The target is a helix-turn-helix domain protein from an uncultured Caudovirales phage, and the sequence used here may be just one domain of it. The binder is a nanobody, numbered sequentially along its chain rather than by an antibody scheme.

Target sequence: MGKLLKQIEATPVNGGGLKSTVDLAIQSMQGEDREDLVCALRNPTISASVISQVLKENDCNISRTAILRWRNREGI

Starting nanobody: QVQLQESGGGLVQAGGSLRLSCAASGSIAHYSFETWYRQAPGKQREWVATMYTERVIEYASSVEGRFTLSRDNAKNTVYLQMNSLKPEDTAVYYCNLRQGSESYWGQGTQVTVSS

Computed backbone of the complex, before any changes:
């Protein structure tokens, strides 16, 4: 049993489809912080790299690439 | 400038279903998130559900399990599927779209559930 299969089995699944690490971060937040993050993520003029860096400085490790993939899924 | 058009309201018997739509027109924009509210006569407006992302959706406890939000990005439309309707669900339903600091409201659509 390889590392890949273990990662697949460990990947969270939630109602309404698979949640990315970005979705999980949003879900873990509350109130104004959650709304501000969603507003920033959905604003295409705000750099995914900047969002990633700010999240990392706040103990939320989400890559620029994960944000770009999330934006593509959301139609941004 | 964004304009919202709710539709799909009507009269339905208890236990029935309706699907409400919220279509945005005007300048195409990627909205931060969609929220549905409802207001019955003589009552304050009540939060119903919010779609933060296609995968992160929250519902008021009074409607959870009966109402489902979904999005059709190709049509720039959000749907509220309402099943197992009760007379208590009778209200004007409002769609709210938020884009950054701005908030946009539709005119509302009436849902009436008879016993």
């Amino acid at each position: 049993m390889g590392k890949l299969l273990k990662q697949i089995e460990a990947t969270p699944v939630n109602g309404g489809g698979l949640k990315s690490t970005v979705d999980l971060a949003i879900q873990s937040m509350q109130g104004e912080d959650r709304e501000d993050l969603v507003c920033a993520l959905r604003n295409p003029t705000i750099s995914a790299s900047v969002i990633s860096q700010v999240l990392k400085e706040n103990d939320c490790n989400i890559s620029r690439t994960a944000i770009l993939r999330w934006r593509n899924r959301e139609g941004i | 400038q964004v304009q919202l058009q709710e539709s799909g309201g009507g009269l339905v018997q208890a236990g029935g279903s309706l699907r409400l739509s919220c279509a945005a027109s005007g300048s195409i924009a990627h909205y931060s998130f969609e929220t549905w509210y409802r207001q019955a006569p003589g009552k304050q407006r009540e939060w119903v559900a919010t779609m933060y992302t296609e995968r992160v959706i929250e519902y008021a406890s009074s409607v959870e399990g009966r109402f489902t939000l979904s999005r059709d990005n190709a049509k720039n439309t959000v749907y509220l599927q309402m099943n197992s309707l009760k007379p208590e669900d009778t209200a004007v339903y409002y769609c709210n779209l938020r884009q950054g600091s701005e908030s946009y409201w539709g005119q509302g659509t009436q849902v009436t559930v008879s016993s």

The site is mostly helical and rich in charge, with the target's Asp23, Glu35 and Glu74 lying among its Arg34, Arg42 and Arg73. Its Val38, Cys39 and Trp70 offer nonpolar surface. The nanobody's CDR1 starts out against target Glu35, Cys39 and Arg42, its CDR3 reaches Glu35, and its CDR2 covers most of the rest.

Every structure and binding effect described here is computed, and none has been measured. Each mutant is built on and compared with the reference, meaning the best design so far, which at first is the starting nanobody.

## Mutant 1: positions 30, 33 and 54

Substituting His30 to Trp, Phe33 to His and Glu54 to Lys gives a far weaker predicted binder than the reference. In the reference, CDR1's His30 grazes target Arg42 and Phe33 lies against target Glu35, while CDR2's Glu54 makes a backbone hydrogen bond with target Glu74. The mutant has no reliable pose, so we cannot inspect its contacts or separate the effects of added bulk, a more polar ring and a reversed charge.

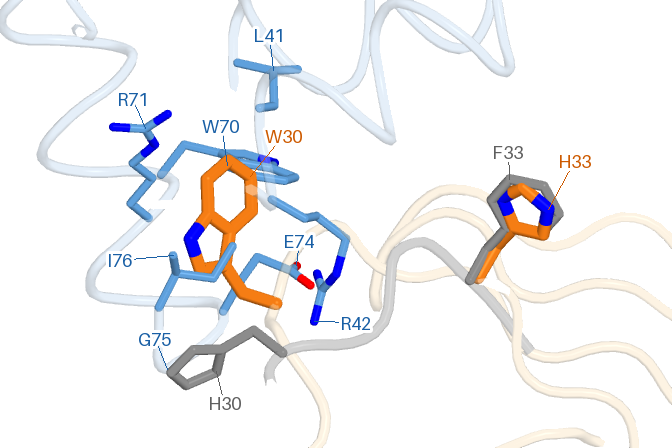
His30 to Trp and Phe33 to His are overlaid on the reference pose near target Arg42, Trp70 and Glu74, with old side chains gray, new ones orange and target residues blue. In every panel, a dashed line is a polar contact in that particular model; the text goes by what most predictions agree on, which may be fewer bonds.

## Mutant 2: position 52

With Tyr52 to Trp in CDR2, the target is predicted to be held more tightly. The tyrosine rests on target Arg34 and Val38, and the tryptophan on Arg34 and Glu35. Its broader ring probably covers more of this helix, where even charged side chains have nonpolar stems to lean on. Elsewhere, binder His30 gains contact with target Pro44, and binder Arg98 with target Cys39. This mutant becomes the reference.

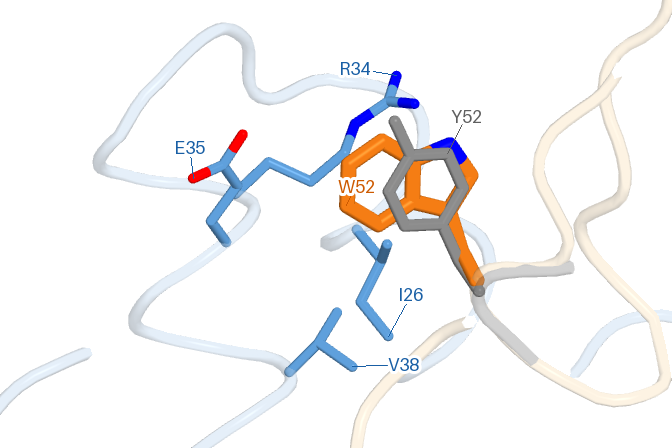
Tyr52 to Trp is shown with target Ile26, Arg34, Glu35 and Val38.

## Mutant 3: position 54

The Glu54 to Lys mutant is predicted to perform far worse than the reference. Binder Glu54 sits close to target Glu74, so reversing its charge looks attractive on paper, yet no credible pose emerges. The target's Arg42 and Arg73 are also nearby, and one possible reading is that this neighborhood as a whole suits an acid better than a base.

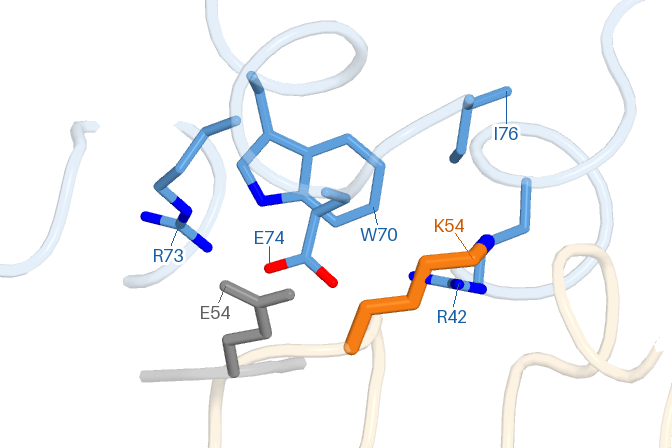
Glu54 to Lys is overlaid on the reference pose near target Arg42, Arg73 and Glu74.

## Mutant 4: positions 30, 52 and 98

For His30 to Asp, Trp52 to Asp and Arg98 to Ile together, the modelled interface binds far worse. The original residues supply contact with target Pro44, a ring against target Arg34 and Glu35, and a salt bridge from CDR3 to Glu35, respectively. The mutant cannot be placed with confidence. Trading a ring for an acid beside target Glu35 could be costly, but no substitution is isolated here.

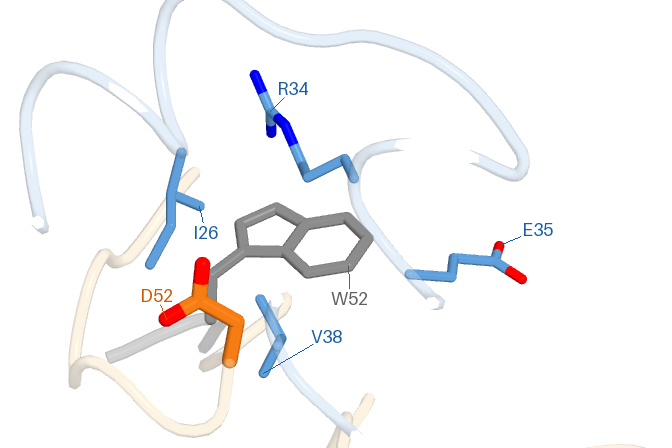
Trp52 to Asp is overlaid on the reference pose near target Ile26, Arg34, Glu35 and Val38.

## Mutant 5: positions 31, 53 and 100

Under Tyr31 to Arg, Thr53 to Tyr and Gly100 to Ile, the interface is expected to become far weaker. In the reference, binder Tyr31 hydrogen-bonds through its backbone to target Arg42, Thr53 hydrogen-bonds to target Asp23 while touching Trp70, and CDR3's Gly100 only brushes target Cys39. No dependable pose remains. Crowding at 53 or 100 and repulsion from target Arg42 are all plausible causes.

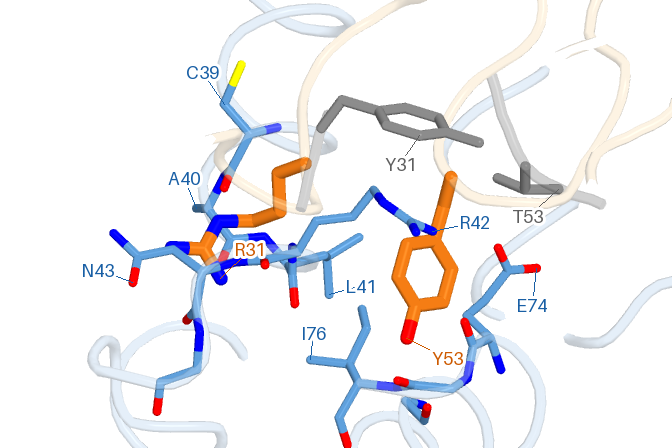
Thr53 to Tyr and Tyr31 to Arg are overlaid on the reference pose near target Cys39, Arg42, Pro44 and Glu74.

## Mutant 6: position 55

The Arg55 to Thr mutant is a weaker predicted binder than the reference. The long CDR2 arginine lies along the target's Gly17, Leu18 and Lys19 loop and reaches Asp23 and the like-charged Arg73. Threonine offers just a hydrogen bond to Asp23. Binder His30 picks up target Asn43, while binder Arg98 leaves target Cys39. In this setting, the new contacts apparently do not repay the lost packing.

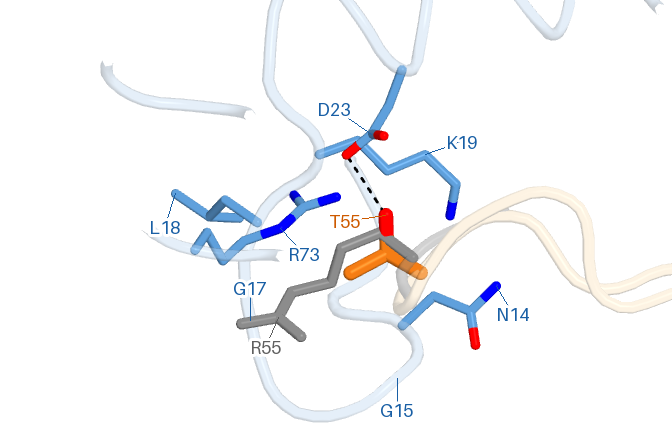
Arg55 to Thr is shown with target Gly17, Leu18, Lys19, Asp23 and Arg73.

## Mutant 7: position 32

With Ser32 to Gly in CDR1, the modelled grip on the target tightens. Glycine gives up the serine's contact with target Cys39 but keeps the backbone hydrogen bond to target Arg42. Binder Phe33 now meets Cys39, Trp52 reaches target Val38, and Tyr31 replaces His30 on target Pro44. Some contacts lapse, namely Tyr31's hydrogen bond to Arg42 and binder Arg55's touch on target Lys19.

Removing the side chain probably lets the neighboring rings settle against the helix. This mutant becomes the reference.

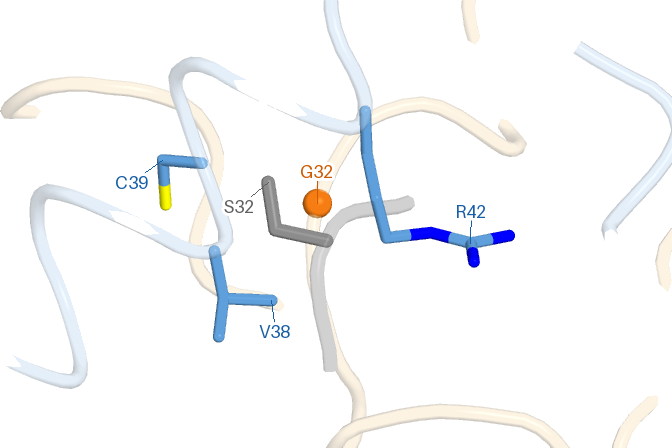
Ser32 to Gly is shown with target Val38, Cys39 and Arg42.

## Mutant 8: position 54

On the new reference, Glu54 to Lys is predicted to perform far worse. The nanobody adopts a different pose, in which the lysine has no lasting contact with the target and the backbone hydrogen bond to target Glu74 is gone. As in mutant 3, the hoped-for pairing with Glu74 is not seen, which warns against judging a charge by its nearest neighbor alone.

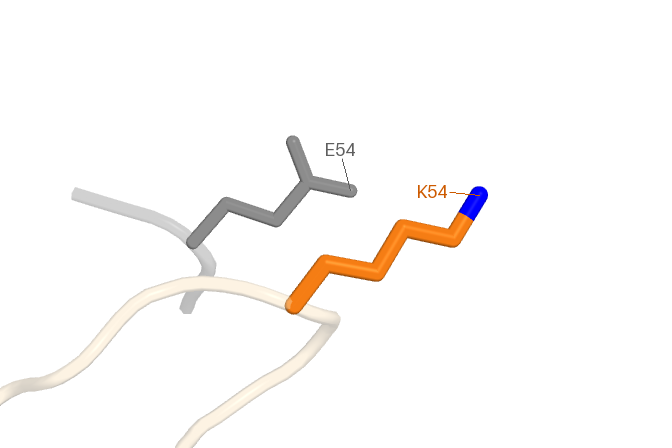
Glu54 to Lys is shown with the earlier binder overlaid on the mutant's pose and no target residue drawn.

## Mutant 9: position 52

With Trp52 to Gly, the computed interface binds far worse. The tryptophan covers target Arg34, Glu35 and Val38, and without it there is no trustworthy pose. Glycine leaves that surface bare and may also loosen CDR2. Together with mutant 2, this suggests that a large ring here anchors the nanobody.

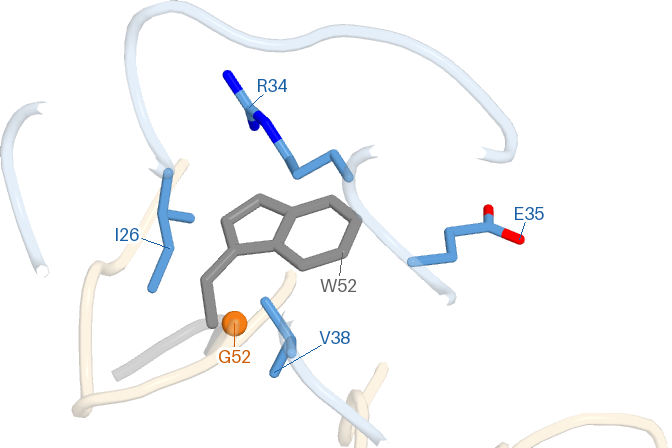
Trp52 to Gly is overlaid on the reference pose near target Ile26, Arg34, Glu35 and Val38.

## Mutant 10: positions 31, 98 and 100

Under Tyr31 to Gln, Arg98 to Tyr and Gly100 to Met, predicted binding becomes far weaker. In the reference, binder Tyr31 rests on target Pro44, Arg98 forms salt bridges with target Glu35 and Asp36 and touches Cys39, and Gly100 skims Cys39. The mutant finds no convincing pose. Like mutant 5, it removes Tyr31 and enlarges Gly100, so either could matter, though neither is tested alone.

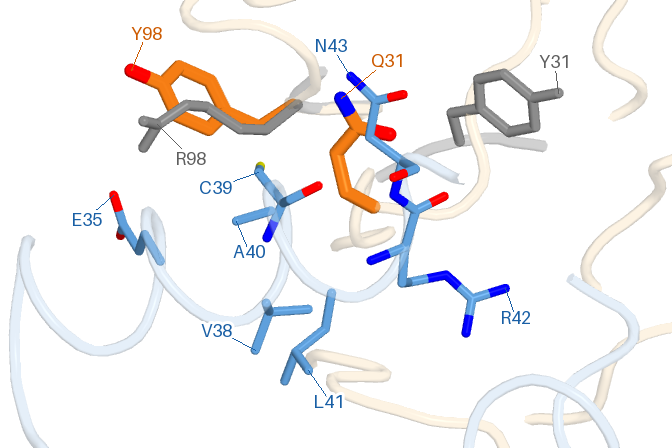
Arg98 to Tyr and Tyr31 to Gln are overlaid on the reference pose near target Glu35, Cys39 and Arg42.

## Mutant 11: position 32

Gly32 to Met makes a weaker predicted binder than the reference. The backbone hydrogen bond to target Arg42 survives, but the long side chain adds no contact, and binder Arg98 loses its salt bridge to target Asp36. The contacts say little more, although extra bulk may stop CDR1 from seating closely.

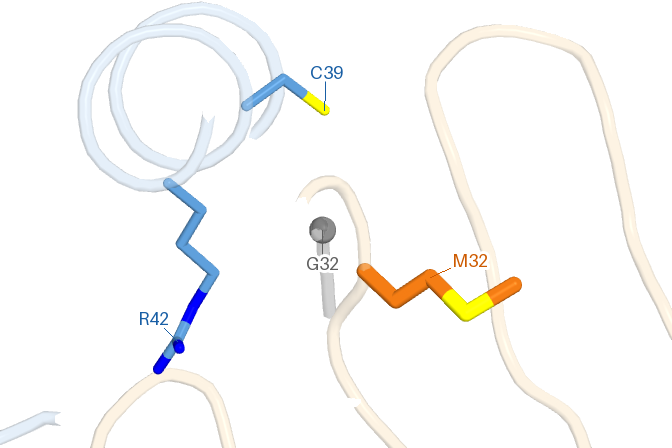
Gly32 to Met is shown with target Cys39 and Arg42.

## Mutant 12: positions 34, 53 and 55

With Glu34 to Pro, Thr53 to Ser and Arg55 to Ala, the target is expected to be held more tightly. Binder position 34, in CDR1, makes no persistent target contact before or after. Ser53 keeps the threonine's hydrogen bond to target Asp23 and its contact with Trp70, and adds a hydrogen bond to target Arg73. Ala55 touches target Lys19, giving up the arginine's backbone hydrogen bonds to Gly17 and Leu18 but also its like-charge approach to Arg73. Binder Trp52 extends to target Ile26.

A trimmer CDR2 may fit more closely. Yet shortening Arg55 to threonine alone hurts, so charge relief is not a sufficient explanation and the credit belongs to the set. All three substitutions pass into the new reference.

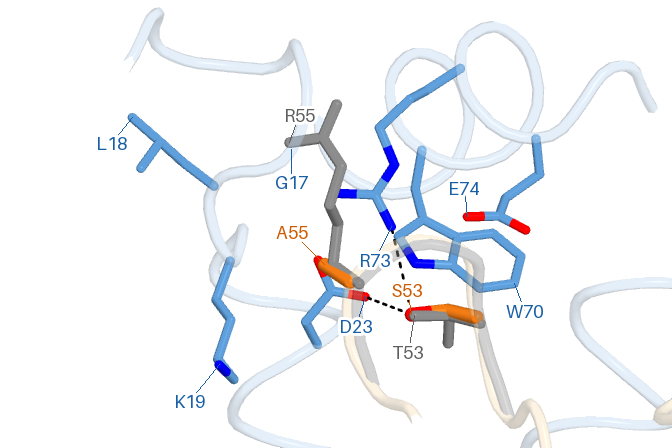
Arg55 to Ala and Thr53 to Ser are shown with target Lys19, Asp23, Trp70 and Arg73.

## Mutant 13: positions 52, 54 and 55

Combining Trp52 to Tyr, Glu54 to Pro and Ala55 to Arg is predicted to perform far worse than the reference. These CDR2 positions normally meet the target's patch around Ile26 and Val38, its Arg73 and Glu74, and its Lys19, respectively, but the mutant has no reliable pose. Tyr52 and Arg55 both occur in the starting design, so suspicion falls on the proline, which restricts the backbone and lacks an amide hydrogen. That remains an inference.

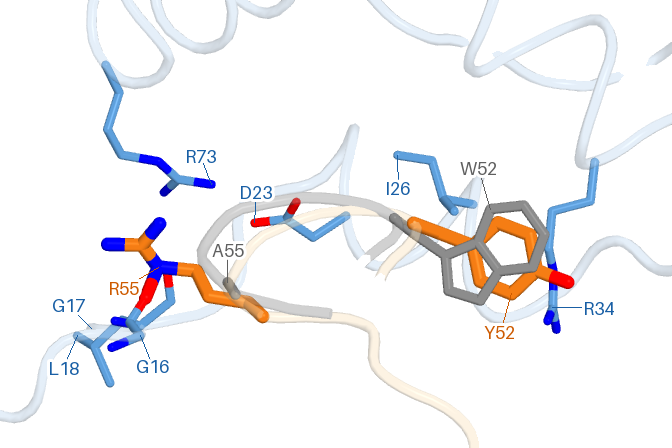
Ala55 to Arg and Trp52 to Tyr are overlaid on the reference pose near target Leu18, Asp23, Ile26, Arg34 and Arg73.

## Mutant 14: position 98

For Arg98 to Lys in CDR3, the modelled interface binds about as well as before. Lysine lies against target Glu35 and keeps that salt bridge, but lacks the arginine's reach to Asp36 and Cys39. Those contacts seem to add little, and the reference keeps its arginine.

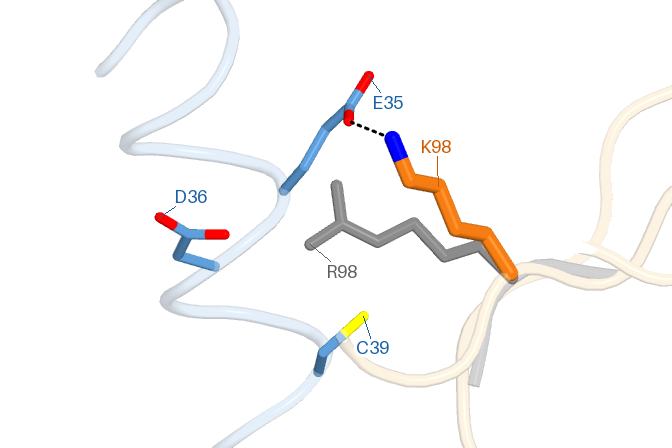
Arg98 to Lys is shown with target Glu35, Asp36 and Cys39.

## Mutant 15: position 32

Under Gly32 to Asn, the interface is predicted to weaken. Asparagine touches target Cys39 but loses the backbone hydrogen bond to target Arg42. Binder Phe33 comes off Cys39, Trp52 off target Val38, and Arg98 off target Asp36. This undoes much of the packing gained in mutant 7, as though the side chain wedges the surfaces apart.

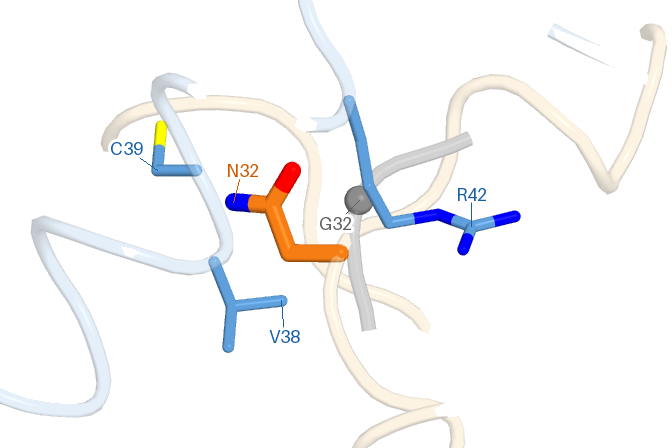
Gly32 to Asn is shown with target Val38, Cys39 and Arg42.

## Mutant 16: position 30

The His30 to Phe mutant is about level with the reference in predicted binding. Where the CDR1 histidine hardly reaches target Arg42, phenylalanine lies against target Pro44 and Ile76. These are suitable nonpolar partners, and the contacts do not explain why they bring no gain. His30 stays.

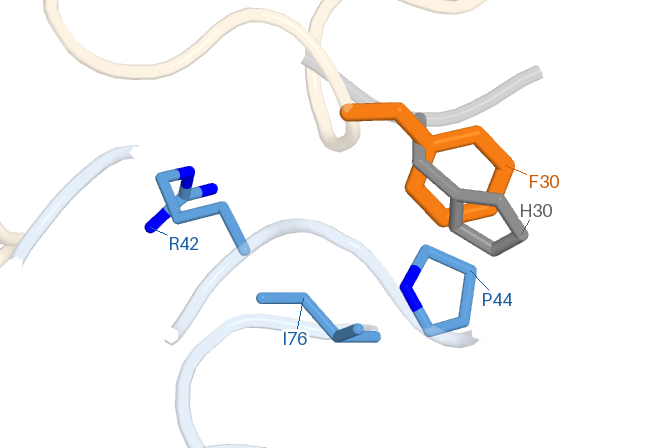
His30 to Phe is shown with target Arg42, Pro44 and Ile76.

## Mutant 17: position 98

With Arg98 to Tyr, the target is expected to be held about equally tightly. The salt bridges to target Glu35 and Asp36 disappear, and the ring lies on Glu35 and Cys39 instead. Binder Tyr31 gains contact with target Asn43, and Ala55 a backbone hydrogen bond to target Lys19.

Packing can apparently stand in for charge here, so this tyrosine alone is unlikely to explain mutant 10. The reference is unchanged.

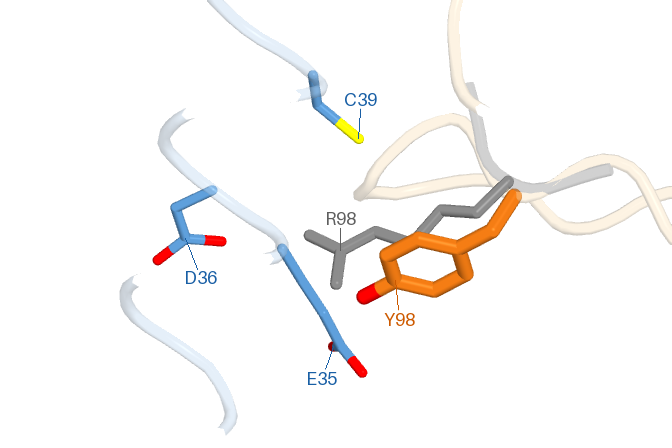
Arg98 to Tyr is shown with target Glu35, Asp36 and Cys39.

## Mutant 18: positions 53, 98 and 99

Together, Ser53 to Arg, Arg98 to Ser and Gln99 to Asn are predicted to perform far worse than the reference. Binder Ser53 normally fits among target Asp23, Trp70 and Arg73, Arg98 pairs with target Glu35 and Asp36, and Gln99 just grazes target Cys39. No credible pose results. Arginine may be too large for the serine's niche, and Ser98 too short to supply charge pairing or packing, but we cannot tell these effects apart.

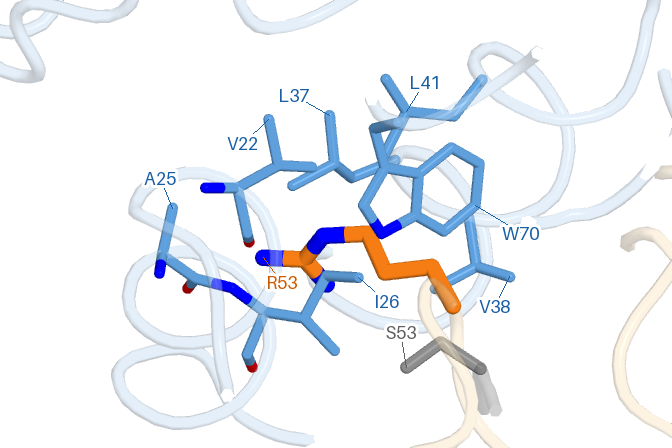
Ser53 to Arg is overlaid on the reference pose near target Val22, Ile26, Val38 and Trp70.

## Mutant 19: position 32

For Gly32 to Leu, the computed interface binds worse. Like asparagine, leucine touches target Cys39 at the expense of the backbone hydrogen bond to target Arg42. Binder Phe33, Trp52 and Arg98 again lose target Cys39, Val38 and Asp36, respectively, while binder Ala55 gains target Asp23. Since polar and nonpolar side chains alike trail glycine, size or backbone freedom probably matters more here than polarity.

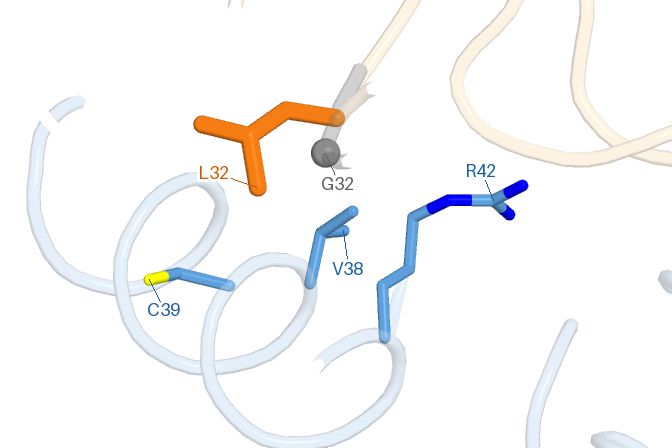
Gly32 to Leu is shown with target Val38, Cys39 and Arg42.

## The resulting design

The best design overall is mutant 12, which carries Ser32 to Gly, Glu34 to Pro, Tyr52 to Trp, Thr53 to Ser and Arg55 to Ala. Its predicted binding is far better than that of the starting nanobody, and its interface is modelled with confidence.

Final nanobody: QVQLQESGGGLVQAGGSLRLSCAASGSIAHYGFPTWYRQAPGKQREWVATMWSEAVIEYASSVEGRFTLSRDNAKNTVYLQMNSLKPEDTAVYYCNLRQGSESYWGQGTQVTVSS

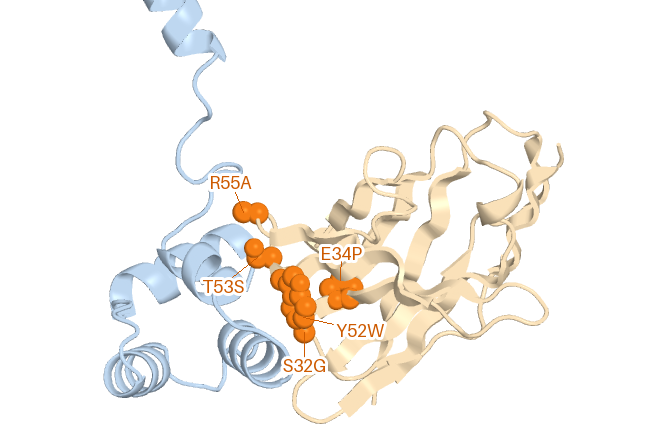
The whole final complex is shown with the target pale blue, the binder pale orange and the side chains that differ from the start as orange spheres.

## What this target wants

The predictions favor a large aromatic at binder position 52, with tryptophan covering target Ile26, Arg34, Glu35 and Val38. They favor glycine at 32, where the backbone bonds to target Arg42 and Phe33 has room to meet target Val38 and Cys39. They also favor keeping Glu54 beside target Arg73 and Glu74, despite the like charge of the latter.

A small hydroxyl at binder position 53 suits target Asp23, Trp70 and Arg73, although Ser53, Ala55 and Pro34 are supported only as a group. Binder Val56 on target Asp23 and Gln27, and binder Glu58 paired with target Arg34, complete the CDR2 contact but are never varied. There is more freedom at 98, where arginine, lysine and tyrosine serve about equally, and at 30, where phenylalanine matches histidine.

The predictions argue against adding a side chain at 32, stripping the ring from 52, placing lysine at 54 or swapping Arg55 for threonine alone. Bulk at 53 or 100, proline at 54 and loss of Tyr31 also deserve caution, though each appears only alongside other substitutions.